# Editing a nanobody against a bacterial TusA family sulfurtransferase

A surface that sets greasy side chains beside charged ones poses a problem: a binder must exclude water from the first without stripping the second of hydrogen-bond partners. The site considered here, on a bacterial sulfurtransferase of the TusA family, had a nonpolar, cysteine-containing loop and helix next to a cluster of carboxylates. All structures and binding outcomes were predicted by computer, not measured.

Target sequence: MEIKETLDTRGMVCPMPVLKTAKRIKEVAKGVLLEVLADDEGAIEDFPAWCEQTGNTFVKYEKREDYFSFIIKKGE

Starting nanobody: QVQLQESGGGLVQAGGSLRLSCAAAGRTDDIYNIGWFRQAPGKEREFVGTMRWSDGAAYYADSVKGRFIISRDNAKNTVYLQMNSLKPEDTAVYYCAAGLRGRSSFFRGAYWGQGTQVTVSS

Modelled complex:
Amino acid sequence: MEIKETLDTRGMVCPMPVLKTAKRIKEVAKGVLLEVLADDEGAIEDFPAWCEQTGNTFVKYEKREDYFSFIIKKGE
Amino acid sequence: QVQLQESGGGLVQAGGSLRLSCAAAGRTDDIYNIGWFRQAPGKEREFVGTMRWSDGAAYYADSVKGRFIISRDNAKNTVYLQMNSLKPEDTAVYYCAAGLRGRSSFFRGAYWGQGTQVTVSS
């Protein structure tokens, strides 16, 4: 799995991590993996729901010491 | 569940101010965050700002940052949107929305108010 870009949204309040991702993901090619960093735990529910609605893929997330890393794949 | 009612909309001249209210009722102890959104005719609904319920932390869209302020009155379960330095481009129906713990903020299962019209004349 090769992550092409990391978008840092730590310090932002939900729904901002997803909204920033939505803007950035328009600029990447289909199938590209985007890592998004966030520290608002609401993002755990937001990313799967947003991906389902938009046709992007929620690949996984990982809890780190004081933030989360989300892996999103650009869909069709 | 949760019921939301917006109020405070109206007609105002450019440069003026309005304060919108979003009164929350029902099972309000499940709220994770409150968001303000707006929709102008012929446009998609646009994020305006959000406030996390637990600590009051707020974040704003770039288009309104520095002009709009979200606050709340915990005793009344009411969230406010103070809109200053209004521009004709701010004309829209304004909605508040509540995201619940254990659900997405506003992407699945949020509760929405019915909206209040704000019209800014030049």

Residues were numbered sequentially along each chain, not by an antibody scheme. Every edit was made in the nanobody, and each variant was compared with the template, the best design up to that point.

1. Thr50Leu/Ala57Glu ranked far worse than the template. Thr50, in CDR2, had rested against target Val13, Cys14 and Pro15 and hydrogen-bonded to the Cys14 backbone, whereas Ala57 only grazed Val13. The variant could not be placed reliably on the target. Leucine is larger and lacks a hydroxyl, which may have spoiled the fit, although the new glutamate could also have contributed.

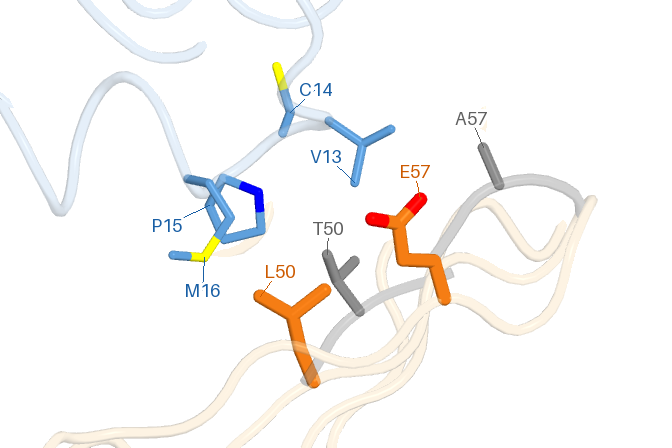
Thr50Leu/Ala57Glu near target Val13 to Met16, with old side chains in gray, new ones in orange and target residues in blue. Throughout, dashed lines are the polar contacts of just the one model drawn; only those that persist from model to model count as bonds in the text.

2. Ser104Thr/Phe106Leu was disfavored by the calculation. In CDR3, Ser104 had lain against target Glu45 and Asp46; threonine met Cys14 and Asp46 and hydrogen-bonded to the latter. Leu106, however, lost the contact that phenylalanine had made with target Pro15. The added hydrogen bonds did not rescue the pair, and the template was retained.

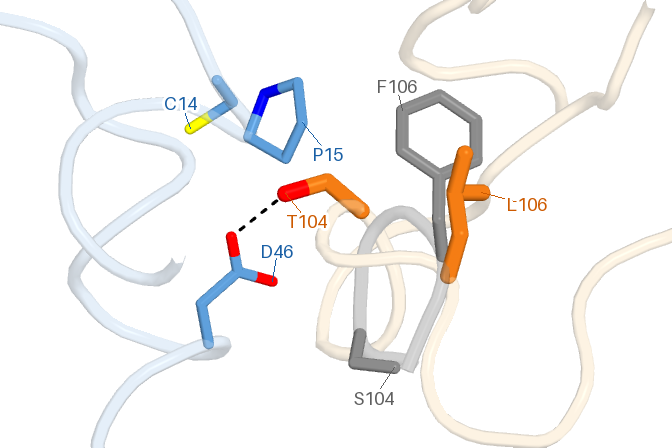
Ser104Thr/Phe106Leu with target Cys14, Pro15 and Asp46, the old binder laid onto the new pose.

3. Arg52Tyr/Ala58Thr/Ser104Val was far inferior by the score, and no dependable binding geometry emerged. Arg52, in CDR2, had touched target Val13 and formed a salt bridge with Asp40, which neutral tyrosine could not replace. This was a plausible cause, but valine also removed a hydroxyl beside the target's acidic helix. Ala58 had been peripheral.

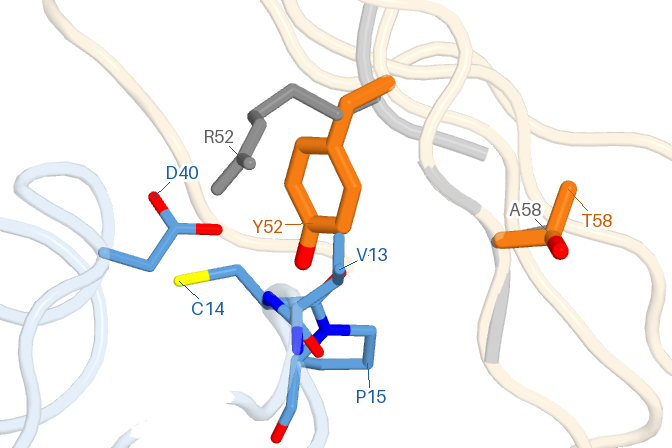
Arg52Tyr/Ala58Thr near target Val13, Cys14, Pro15 and Asp40, the variant laid onto the earlier pose.

4. Tyr32Ser/Gly102Tyr was predicted to bind more weakly. Tyr32, in CDR1, had lain against target Asp40 and Gly42, hydrogen-bonding to Asp40 and to the Gly42 backbone. Serine kept a hydroxyl but apparently lacked the reach to use it, and made no lasting contact. The tyrosine introduced into CDR3 merely brushed target Glu41 and Glu45.

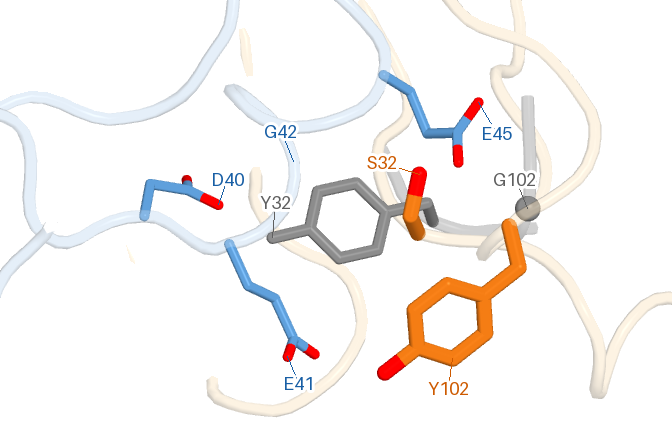
Tyr32Ser/Gly102Tyr with target Asp40, Glu41, Gly42 and Glu45.

5. Tyr59Phe/Arg103Leu/Phe106Tyr ranked worse. Locally, the edits looked productive: Phe59 kept target Met12 and Met16 and added Val13, while Tyr106 kept Pro15, added Val18 and Trp50, and hydrogen-bonded to Gln53. But Leu103 gave up a faint contact with target Glu45, framework Phe47 lost target Pro15 and Leu19, and the binder's Thr50 lost its packing with Cys14. Gains at the edited positions may have been outweighed by loosening elsewhere.

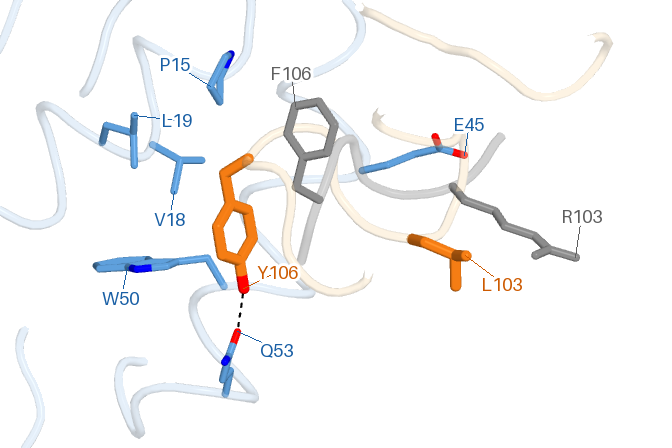
Phe106Tyr/Arg103Leu with target Pro15, Val18, Leu19, Glu45, Trp50 and Gln53.

6. Ala57Pro/Tyr59Arg was strongly disfavored. Pro57 lost alanine's slight contact with target Val13, and Arg59 met Val13 and Met16 where tyrosine had met Met12 and Met16. The binder's Thr50 also lost its packing with Val13 and Cys14, and its Asn33 lost a hydrogen bond to the Cys14 backbone. Either proline's rigid backbone or a charge beside nonpolar residues could have unseated CDR2.

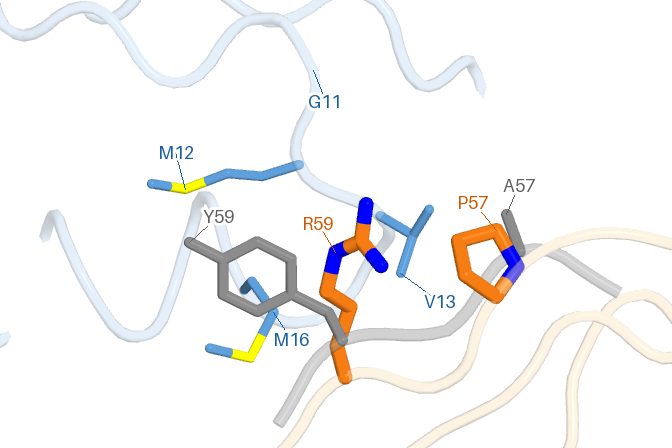
Tyr59Arg/Ala57Pro with target Gly11, Met12, Val13 and Met16.

7. Arg52His/Tyr59Leu ranked far below the template, and its placement was uncertain. Histidine, shorter than arginine and mostly uncharged at neutral pH, was a poor candidate for the salt bridge with target Asp40. Leucine meanwhile replaced the ring that had covered target Met12 and Met16. As in variant 3, suspicion fell on the loss of Arg52, without proof.

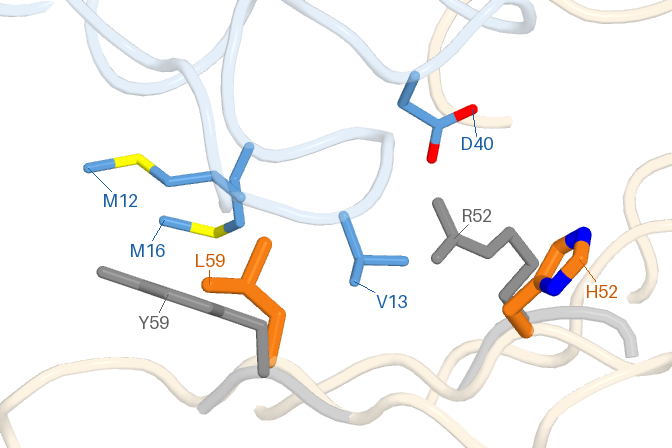
Tyr59Leu/Arg52His near target Met12, Val13, Met16 and Asp40, the variant laid onto the earlier pose.

8. Ala58Thr/Arg101Tyr ranked about level with the template. Threonine, like alanine, only skimmed target Val13, and neither residue at CDR3 position 101 engaged the target consistently. These peripheral positions appeared tolerant, and the starting design remained the template.

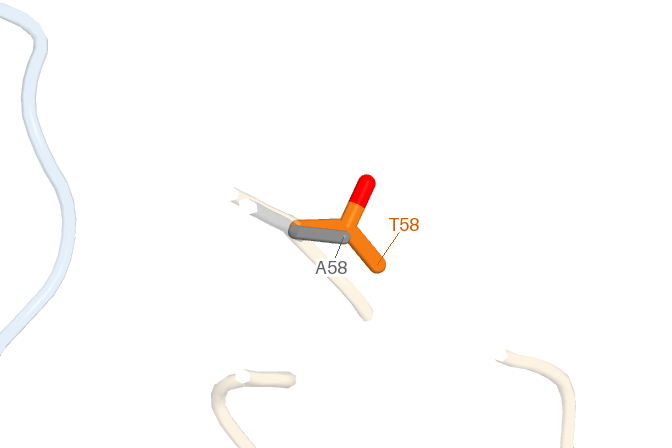
Ala58Thr, with no target residue close enough to be drawn.

9. Asn33Trp/Ala58Thr was predicted to bind more tightly and became the template. In CDR1, asparagine's hydrogen bond to the target Cys14 backbone gave way to an indole lying against Cys14 and Pro15, a broad ring well suited to that nonpolar surface. The pose shifted: the binder's Tyr32 reached Cys14 and framework Phe37 reached Leu19, while its Phe47 and Phe107 left Pro15 and Ser105 lost a hydrogen bond to Asp46. Because Thr58 stayed marginal and had brought no gain in variant 8, tryptophan was the likely source of the improvement.

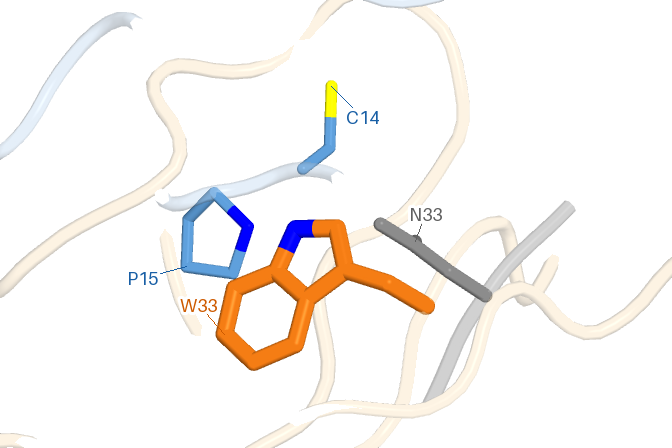
Asn33Trp with target Cys14 and Pro15.

10. Gly99Leu/Arg101His/Phe107Leu was far inferior by the score and yielded no trustworthy complex. The contacts did not explain this: in the template, Gly99 and Phe107 had no persistent target partner, and Arg101 only brushed target Glu45. The three edits may have altered the conformation of CDR3.

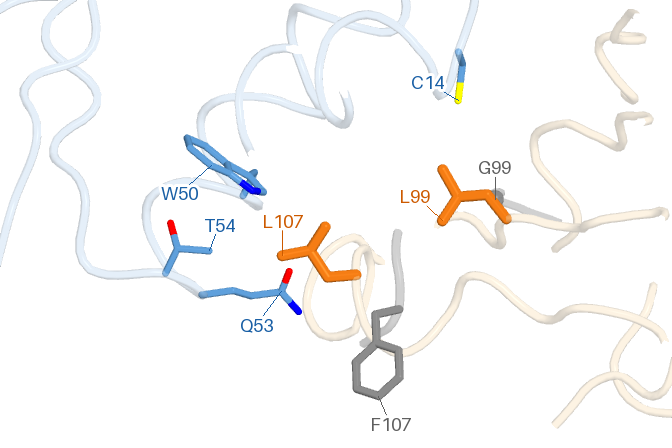
Phe107Leu/Gly99Leu with target Cys14, Trp50, Gln53 and Thr54.

11. Arg101Leu/Phe106Met left the ranking essentially unchanged and was not adopted. Flexible, nonpolar methionine preserved phenylalanine's contact with target Leu19 and added Pro15, while Leu101 stayed as remote from Glu45 as arginine had been. The binder's Phe107 gained target Val18 and Trp50, yet the extra contacts brought no computed advantage.

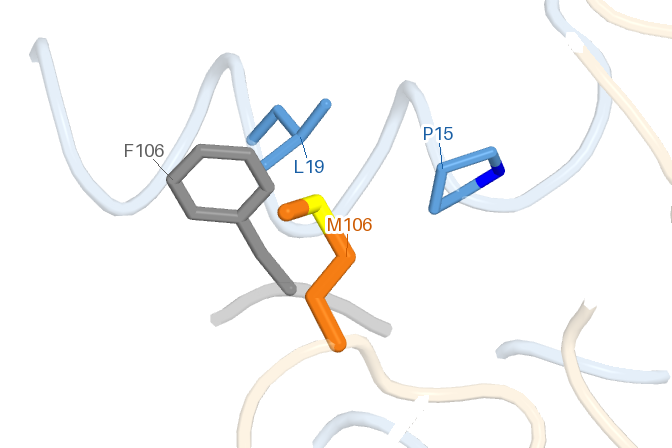
Phe106Met with target Pro15 and Leu19.

12. Tyr59Ser/Phe106Gln/Gly109Asn was favored by the calculation, and all three edits were carried forward. Tyr59 had spread across target Met12, Val13 and Met16; serine touched only Val13 but hydrogen-bonded to its backbone. Gln106 traded target Leu19 for glancing contacts with Ala49 and Gln53, and Asn109 lost glycine's faint contact with Gln53. A small hydroxyl satisfying the loop's backbone offered the clearest explanation, though no variant isolated it.

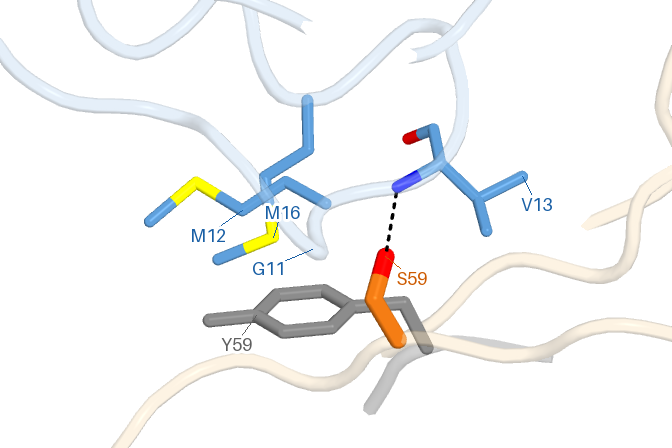
Tyr59Ser with target Gly11, Met12, Val13 and Met16.

13. Tyr32Phe/Ser105Arg ranked worse. Phe32 kept target Cys14 but, lacking the hydroxyl, lost both hydrogen bonds and its packing with Asp40 and Gly42. Arg105 replaced a marginal serine and formed salt bridges with target Asp40 and Asp46, while the binder's Arg52 lost its own bridge to Asp40. The new arginine may have competed with the old one for that carboxylate.

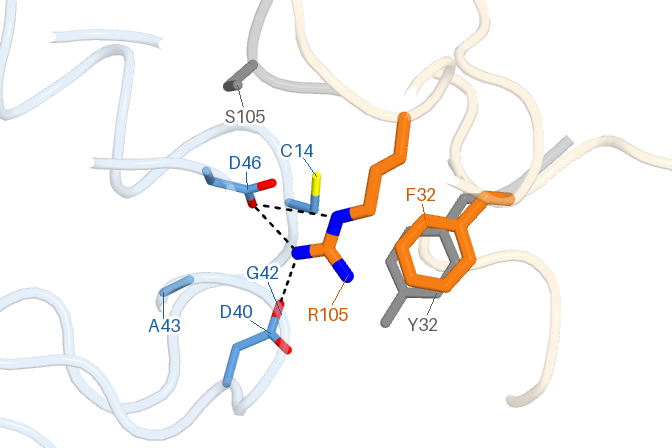
Ser105Arg/Tyr32Phe with target Cys14, Asp40, Gly42 and Asp46, the old binder laid onto the new pose.

14. Gly99Leu/Gln106Phe was neither favored nor disfavored, so the template stood. The restored phenylalanine settled against target Val18 and Trp50, more closely than glutamine had approached Ala49 and Gln53, and Leu99 came just within reach of Asp46. In the framework, Phe47 regained target Pro15 as Phe37 lost Leu19. Leucine at 99 was tolerated here, suggesting that it alone had not caused the collapse of variant 10.

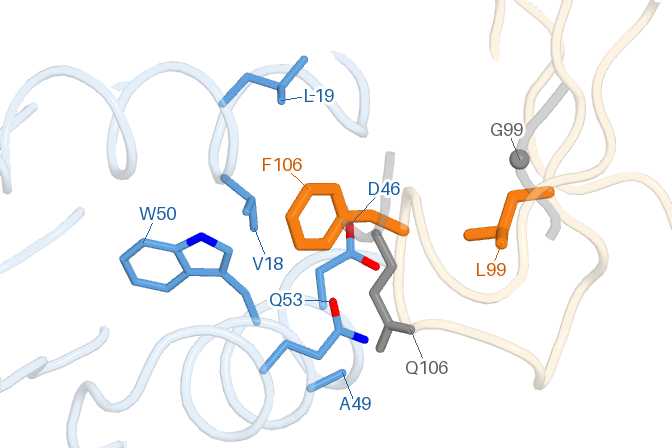
Gln106Phe/Gly99Leu with target Val18, Leu19, Asp46, Ala49, Trp50 and Gln53.

15. Tyr32Asp/Ser105Gly/Arg108Lys was predicted to bind more weakly. Aspartate kept only tenuous contact with target Cys14 and Gly42, lost tyrosine's hydrogen bonds, and brought a negative charge toward an acidic patch. The CDR3 edits exchanged residues that had hardly engaged the target for others that did little more. The loss of Tyr32 was therefore the likeliest cause, consistent with variants 4 and 13.

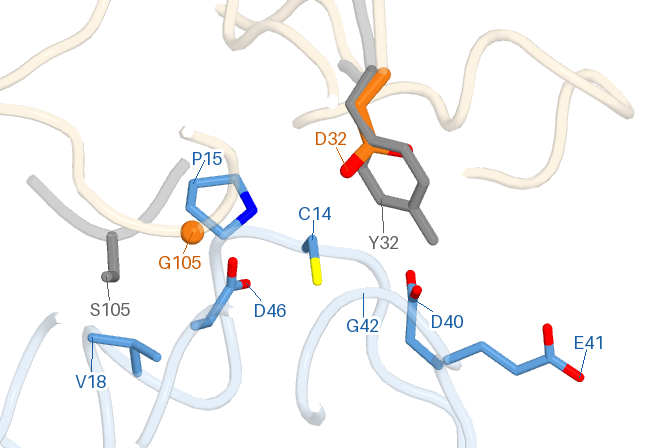
Tyr32Asp/Ser105Gly with target Cys14, Pro15, Asp40, Gly42 and Asp46.

16. Ser104Gly/Gln106Phe was superior by the score and became the template. Gly104 lightly touched target Glu45, Asp46 and Ala49, where serine had grazed only Asp46, and Phe106 skimmed Pro15 and Asp46 in place of glutamine's Ala49 and Gln53. Such slight contacts did not account for the gain. Glycine may have let CDR3 settle against the acidic helix, since the new model showed hydrogen bonds from the binder's Gly102 backbone to Glu45 and from Ser105 to Asp46. The two edits were not tested singly.

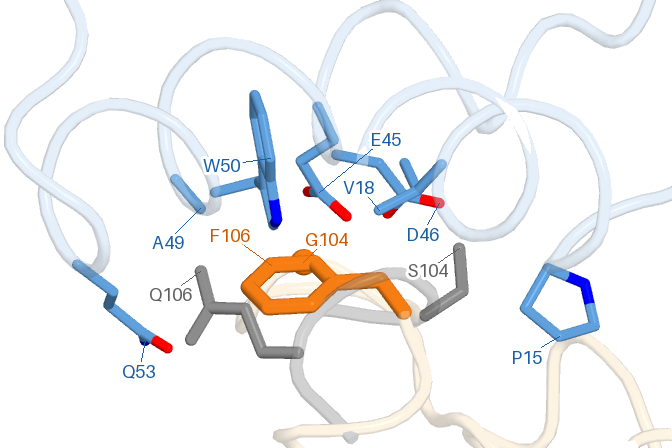
Gln106Phe/Ser104Gly with target Pro15, Glu45, Asp46, Ala49 and Gln53, the old binder laid onto the new pose.

17. Thr50Met/Arg52Met was heavily disfavored, with no credible docking arrangement. Methionine could reproduce neither the hydrogen bond from Thr50 to the target Cys14 backbone nor the salt bridge from Arg52 to Asp40. Removing both polar anchors probably cost CDR2 its hold.

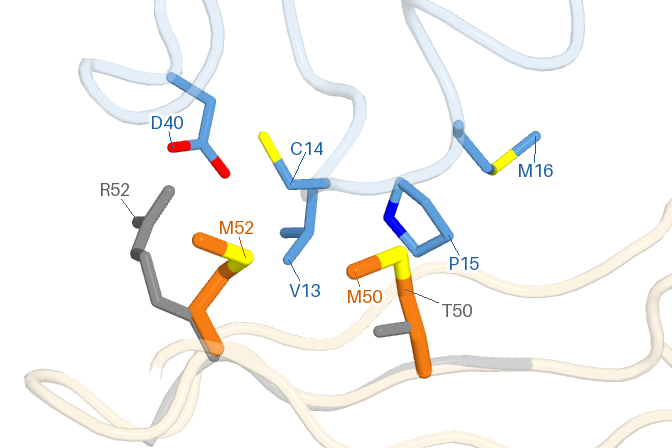
Thr50Met/Arg52Met near target Val13 to Met16 and Asp40, the variant laid onto the earlier pose.

The best design was variant 16, which ranked far better than the start and had a confidently predicted interface. It carried Asn33Trp/Ala58Thr/Tyr59Ser/Ser104Gly/Gly109Asn, with position 106 returned to phenylalanine.

Final nanobody: QVQLQESGGGLVQAGGSLRLSCAAAGRTDDIYWIGWFRQAPGKEREFVGTMRWSDGATSYADSVKGRFIISRDNAKNTVYLQMNSLKPEDTAVYYCAAGLRGRGSFFRNAYWGQGTQVTVSS

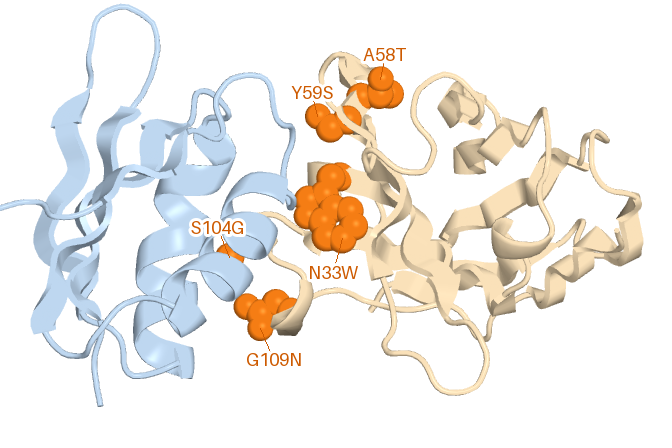
The final complex, with the target in pale blue, the binder in pale orange and side chains that differ from the start as orange spheres.

For this target, the predictions favored nonpolar cover combined with precisely placed polar groups. The binder's Trp33 covered target Cys14 and Pro15, while its Phe37, Phe47 and Phe107 together covered Pro15, Met16, Val18 and Leu19. Small hydroxyl-bearing residues, Thr50 and Ser59, suited the backbone of target Cys14 and Val13. The acidic side was met by Tyr32, with its long ring and hydroxyl, and by positively charged Arg52, both engaging target Asp40, and by a CDR3 bearing Gly104 and Ser105 beside Glu45 and Asp46. Binder positions 58, 101 and 106 accepted some variation.

The calculations argued against replacing Tyr32, Thr50 or Arg52: every variant that did so ranked lower, although each carried other edits too. Proline or glutamate at binder position 57, leucine at 107 and a competing arginine at 105 warranted similar caution. Added contacts were no guarantee of tighter predicted binding, especially when existing ones were displaced.